# Fitting a minibinder to a chemoreceptor zinc-binding domain

How do you grip a helical surface where greasy side chains sit among serines, threonines and charged groups? Covering the greasy ones sheds water, but a polar group buried along with them needs a new hydrogen-bond partner. That is the problem posed by our target, a bacterial chemoreceptor zinc-binding domain-containing protein.

Here is the target: MVHKEEIMKAISAHGLWKSRLTRAIETGKTDATVETVRADNQCAFGKWLHGMTLDAKDKLSPHYKEVRALHAKFHEVASHVLELALSGKKQEAQRLLSLDGEYAKVSSQLTTAMSAWTKSLPAQ

And here is the starting minibinder, 81 residues long: SLEERRYRRELRRLARELVKVFMEAAKSEDSKELDKRLVRIGRKVARILRKMGKDREARMVEKYADAGDVLGLYNVVFLVL

Predicted starting complex, target first:
Amino acid sequence: MVHKEEIMKAISAHGLWKSRLTRAIETGKTDATVETVRADNQCAFGKWLHGMTLDAKDKLSPHYKEVRALHAKFHEVASHVLELALSGKKQEAQRLLSLDGEYAKVSSQLTTAMSAWTKSLPAQ
Amino acid sequence: SLEERRYRRELRRLARELVKVFMEAAKSEDSKELDKRLVRIGRKVARILRKMGKDREARMVEKYADAGDVLGLYNVVFLVL
């Protein structure tokens, strides 16, 4: 059974990524590796998406499939921003984080898909 | 700068209020009260953004808030934090 609370927590947690990435650009440092950020199964939501709590029926949902795909893409893009930040390519990293950049696009797509999934579930 | 850090601290506070609106909207609750809260938050965010010289972002925030577009506002606010 899909609990709305897990998706809603994920929306909030993923909204904080812009701040983390901005700090990495500003300082050239982070407490995580690019590889850890790239992996879509290391954050709390990723562990829930890939874990045993969701049964096979839940994982057949079009909403689940879309969120899982966008979540993986989000981590790929976030890790790319971090990689640029750690390589000293601040302007290029900042461009990805801009309103017209790839991070903003994917972040918005993921949030939209998570919200749609939440609305598709019965009252809990 | 210290002034910019003060503006960003206030934006973070408003972002936390916006998260509450977003979570209530996700429950398919009555949207009229939420629309009023959304406009109030959006106006405060836009005012700060203009003080930071971010006029394009401020116009986007106002557009989304006036339209009752919780998702659009959420996405812009979290991109400017």

The binder's first helix meets target M8 and I11, its third reaches the target loop at L99 and D100, and its fourth lies across two target helices. Every structure here is predicted, and every effect on binding is computed from those models rather than measured. Each variant is built on the best design so far, which we call the template, and compared with it.

## The nonpolar faces of helices 1 and 4

We begin with F22S and F78S. In the binder, F22 on helix 1 rests against target I11, and F78 on helix 4 covers target G15. In predicted binding, the pair is a large step backward, and the model cannot place the binder reliably. Serine probably leaves too little nonpolar surface, though we cannot say which change matters more.

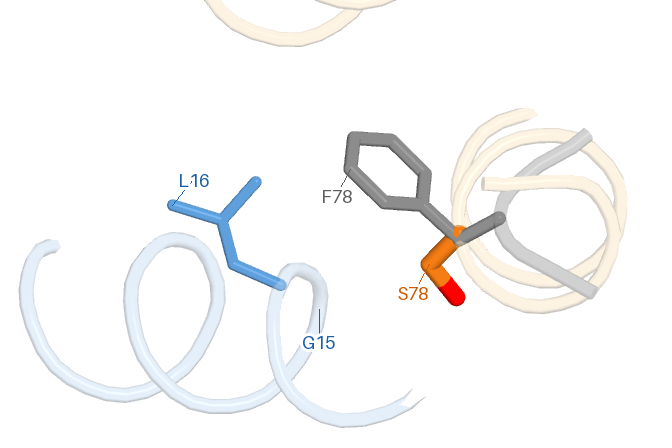
F78S beside target G15 and L16, with the old side chain gray, the new one orange and target residues blue. Only one of the repeated predictions is pictured each time, with dashes for its possible hydrogen bonds; the text counts only contacts that most of the models share.

Next come L71F and F78M, both on helix 4. L71 touches target T111, T112 and S115, while F78 sits over target G15. Here the predicted result is a large gain over the template.

F71 keeps target S115 and reaches M8 and I11, while M78 covers target G15 and L16. Nearby, binder F22 picks up target M8 and S12, and binder Y74 gives up its hydrogen bond to the backbone of target I11. Better coverage of nonpolar side chains plausibly explains the gain. The credit goes to the pair, and both enter the template.

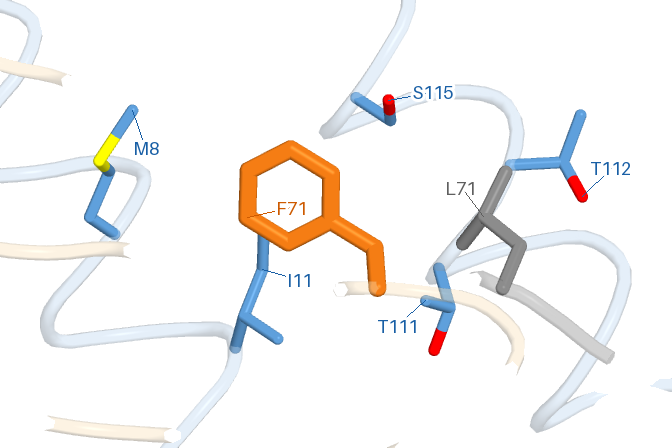
L71F among target M8, I11, T111, T112 and S115.

## The target's serine and threonine patch

Now consider N75Y. Binder N75, on helix 4, hydrogen-bonds to target S107 and S108 and leans on T111. The predicted hold on the target becomes much looser, with no dependable bound arrangement. A tyrosine ring likely cannot fit its hydroxyl where the compact amide makes those bonds.

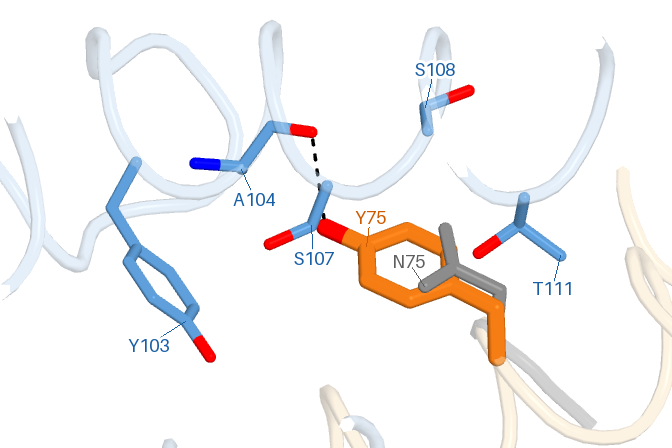
N75Y near target Y103, A104, S107, S108 and T111.

Another variant combines A26I, where helix 1 touches target M8, with N75S, which replaces that same partner of target S107 and S108. The computed verdict is a heavy loss. No trustworthy complex emerges. Isoleucine might crowd the target's methionine, or serine might fall short of the hydroxyls, and this variant cannot separate the two.

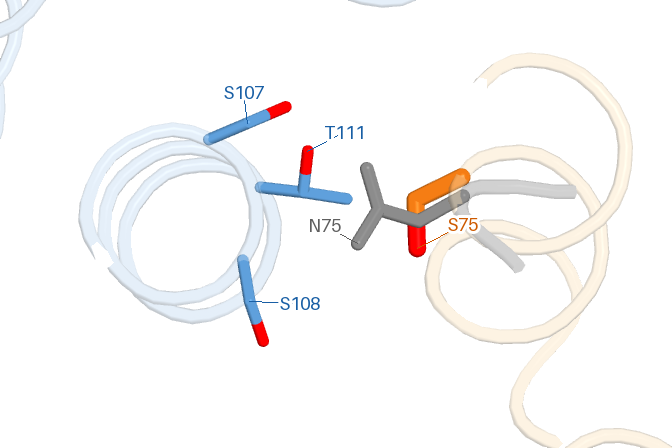
N75S facing target S107, S108 and T111.

## Around target M8 and S12

M23A trims a helix 1 methionine that lies against target E5 and M8. Were the binder to take this change, we would expect a loss of binding. Alanine makes no lasting contact with the target, which suggests that this position needs enough side chain to reach across and pack.

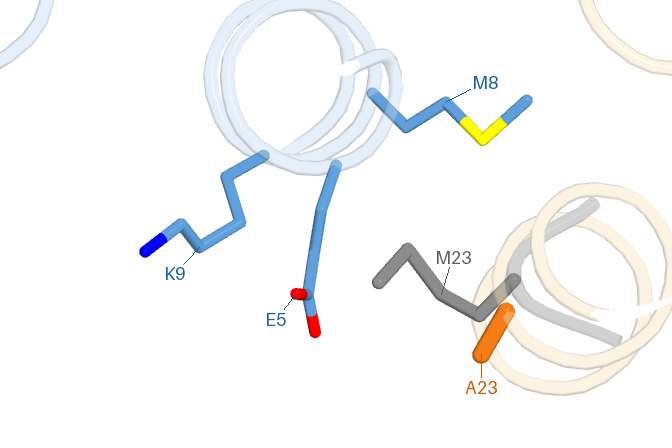
M23A beside target E5, M8 and K9.

What about Y74M? This helix 4 tyrosine presses on target I11 and S12 and hydrogen-bonds to the S12 backbone. Following the change, the complex is predicted to be far less stable, and the binder's placement becomes uncertain. Methionine has neither the ring nor the hydroxyl, and either could be what is missed.

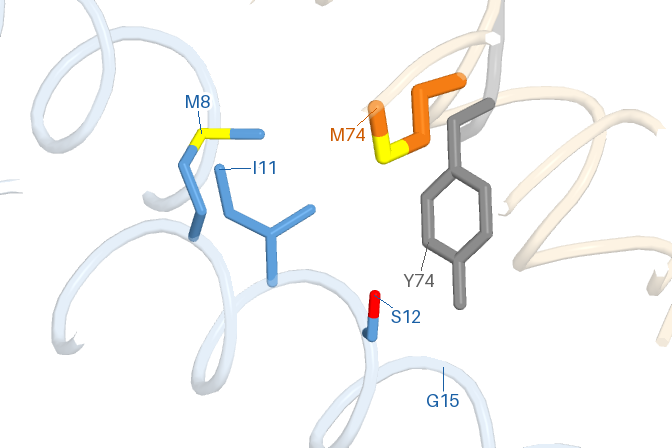
Y74M with target M8, I11, S12 and G15.

## Along target Y103 to A123

F22W and L79W introduce tryptophans on separate helices. Binder F22 contacts target M8 and S12. Binder L79, on helix 4, nestles against target Y103 and A104, while its backbone hydrogen-bonds to target K18. For modelled binding, this is a major step down from the template. There is no reliable structure to inspect, but an indole may be too bulky at either site.

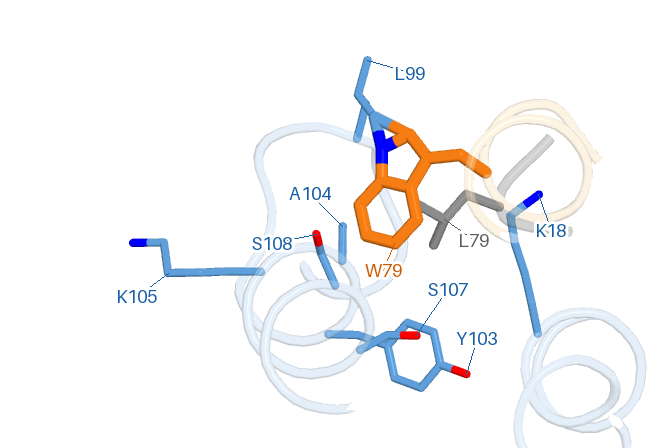
L79W amid target residues including K18, L99, Y103 and A104.

Now we take N75S alone, replacing the amide that bonds to target S107 and S108. The prediction is a large loss relative to the template. Serine still touches target T111, but both hydrogen bonds disappear, and a new backbone bond from binder V80 to target K18 does not compensate. Being polar is apparently insufficient here: the side chain also needs suitable reach and geometry.

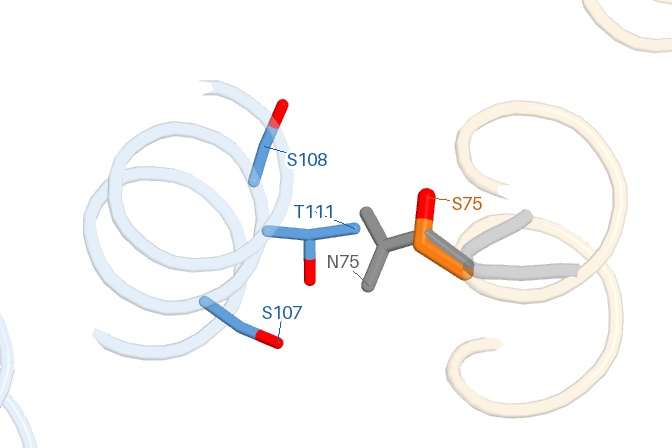
N75S as a single change, with target S107, S108 and T111.

E29K reverses the charge of a binder loop residue that touches target A123. The predicted hold is neither tighter nor looser, so the template keeps E29. Lysine finds no regular partner, suggesting that this peripheral contact contributes little.

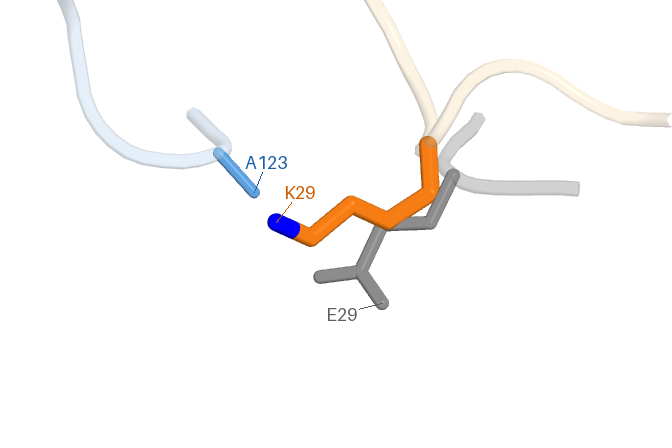
E29K near target A123.

G72M adds a side chain to helix 4 where glycine has no consistent target contact. The computed verdict is a gain, and M72 joins the template. Methionine settles against target S108 and T111, probably filling space that glycine leaves empty. Notice that even polar residues offer carbon atoms to pack against.

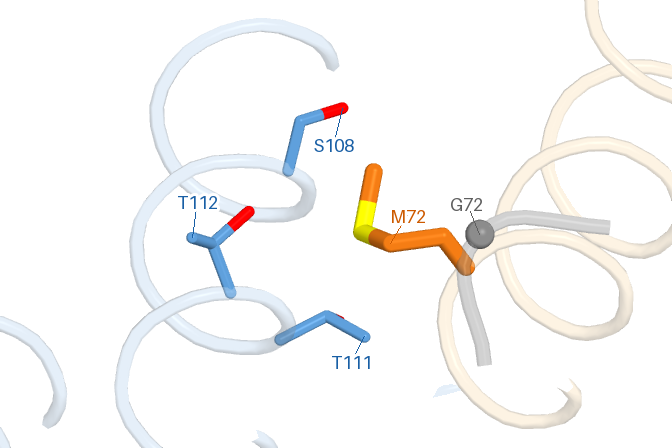
G72M opposite target S108, T111 and T112.

M72G with L79E removes that contact with target S108 and T111, and replaces the leucine beside target Y103 and A104 with an acid. With both changes, the binder would be expected to bind far more weakly. The model offers no convincing docked arrangement. Undoing the methionine presumably costs something, and burying a carboxylate may cost more.

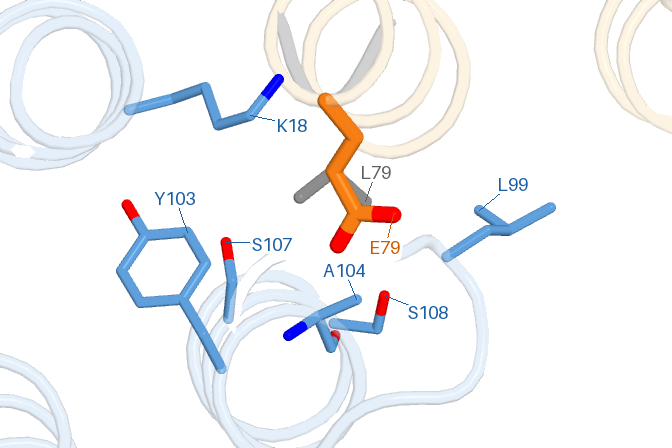
L79E, with the variant laid onto the earlier design's pose, near target K18, L99, Y103 and A104.

## Helix 1 and its helix 4 neighbours

R13K and V19I are conservative changes on helix 1. R13 has no persistent target contact, while V19 touches target S12. In predicted binding, they are neither a gain nor a loss, and they are not kept. K13 remains unengaged and I19 still touches target S12, so similar chemistry seems to do a similar job. Binder M60 picks up target L99 without evident benefit.

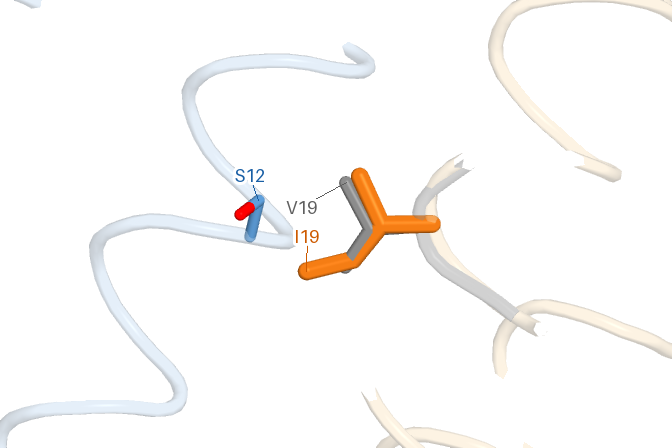
V19I beside target S12.

Take F22L with L79K. In this template, F22 spans target M8, I11 and S12, and L79 adjoins target Y103 and A104. Predicted binding falls far below the template's, and the binder has no well-defined position. A smaller side chain at 22 or a buried charge at 79 could be responsible.

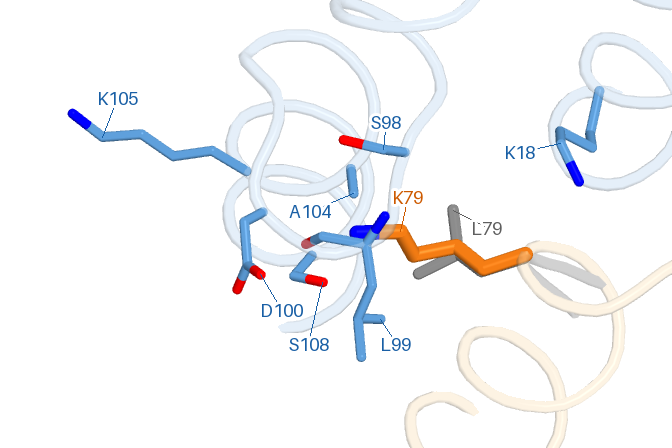
L79K, with the variant laid onto the earlier design's pose, near target K18, L99, D100 and A104.

F71I and N75D alter the binder ring lying on target M8, I11 and S115, and the amide bonded to target S107 and S108. The modelled grip is looser.

I71 keeps the same partners. D75 retains the hydrogen bond to target S108 but loses the one to S107, and binder M72 slips off target S108. Aspartate has asparagine's reach, but its charged side chain cannot donate a hydrogen bond. That may explain the loss, although the missing ring could contribute.

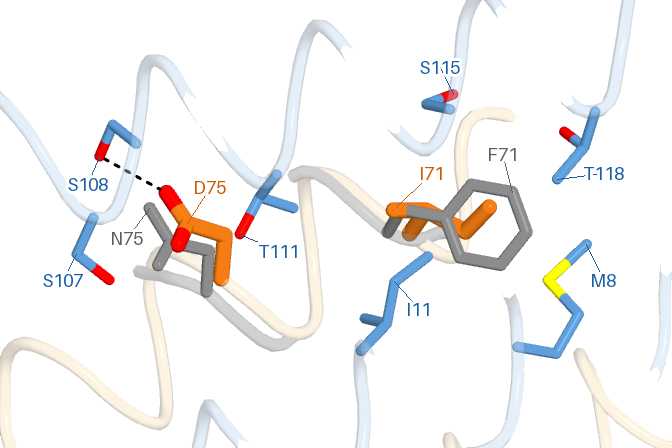
F71I and N75D with target M8, I11, S107, S108, T111 and S115.

On helix 1, F22I and M23R replace neighbours: F22 covers target M8, I11 and S12, and M23 meets target E5 and M8. Adopting them would be expected to weaken binding. I22 keeps only target M8, and R23 finds no stable partner, despite the target's acidic E5 nearby. Reduced packing is the likely cost.

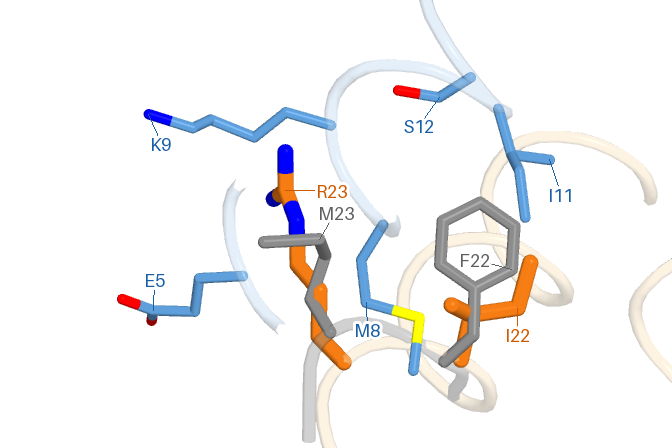
F22I and M23R facing target E5, M8, K9, I11 and S12.

Staying on that helix, we have A15K and M23Y. A15 makes no sustained target contact, and M23 again starts against target E5 and M8. After these changes, the complex is predicted to be more stable, and both pass into the template.

Binder K15 hydrogen-bonds to target S19, while Y23 lies against target K9. Binder F71 also gains target T118, and binder M60 and V80 gain target L99. The new polar bond and a ring against lysine's carbon chain could each help, but their contributions are not separated.

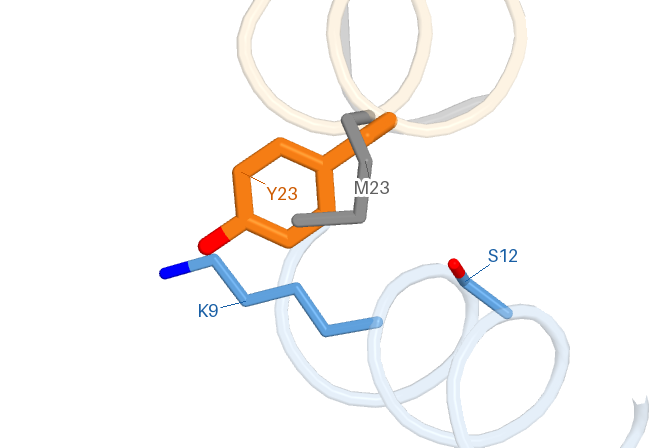
M23Y, with the old binder laid onto the new pose, beside target K9 and S12.

## The middle of helix 4

Y74D and M78W change the tyrosine that rests on target I11 and bonds to the S12 backbone, and the methionine over target G15 and L16. The computed verdict is a large loss. D74 no longer engages the target, whereas W78 keeps methionine's partners. Binder K15 and Y23 also lose their contacts. This points toward the missing tyrosine, consistent with Y74M, without clearing the tryptophan.

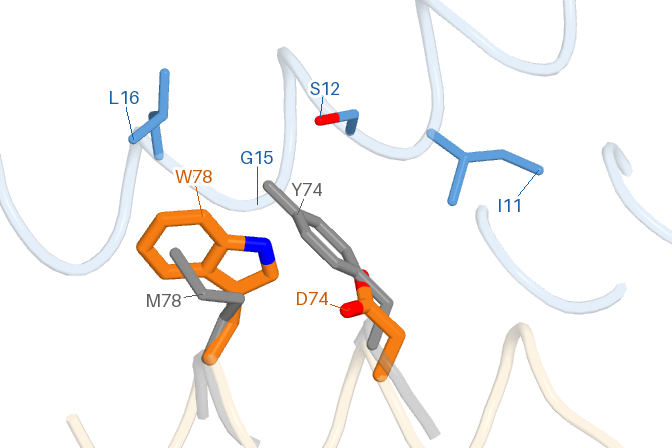
Y74D and M78W against target I11, S12, G15 and L16.

S28A and M72L change a binder loop serine that grazes target K4 and the methionine resting on target T111. In predicted binding, the variant is level with the template, which stays unchanged. A28 makes no regular contact, and L72 still meets target T111, so leucine seems able to fill the same space.

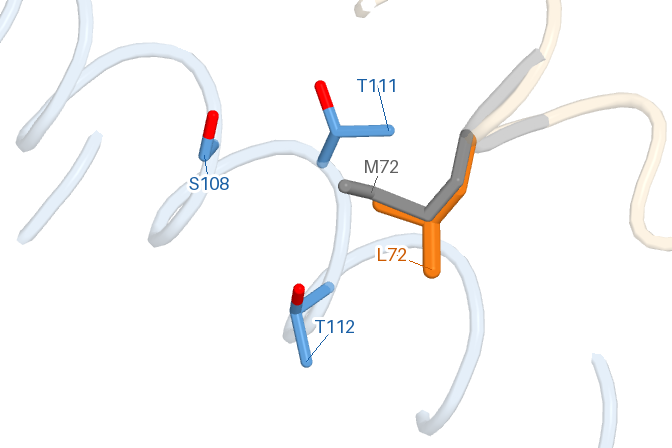
M72L near target S108, T111 and T112.

## The whole interface

The best design carries A15K, M23Y, L71F, G72M and F78M. It is predicted to bind far better than the starting design, and its interface is modelled with confidence.

Here is its sequence: SLEERRYRRELRRLKRELVKVFYEAAKSEDSKELDKRLVRIGRKVARILRKMGKDREARMVEKYADAGDVFMLYNVVMLVL

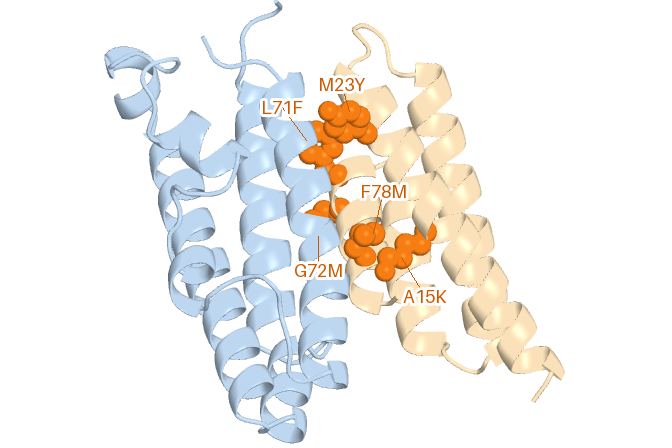
The final complex, with the target pale blue, the binder pale orange and side chains that differ from the start as orange spheres.

So what does this target want? The predictions favor broad nonpolar packing around well-placed hydrogen bonds. The clearest evidence is on binder helix 4: asparagine at 75 for target S107, S108 and T111, and tyrosine at 74 for target I11 and the S12 backbone. Around them, the favored residues are phenylalanine at 71 together with methionine at 78, and methionine or leucine at 72. Leucine at 79 is worth keeping against target Y103 and A104, although it is only ever replaced alongside another change.

On binder helix 1, the same caveat applies to keeping F22 over target M8, I11 and S12. The predictions also favor a substantial uncharged side chain at 23, with the best result from tyrosine paired with lysine at 15.

They argue against shrinking binder positions 22 or 23, replacing the tyrosine at 74 or the amide at 75, and, less certainly, putting a charge or a very large ring at 79.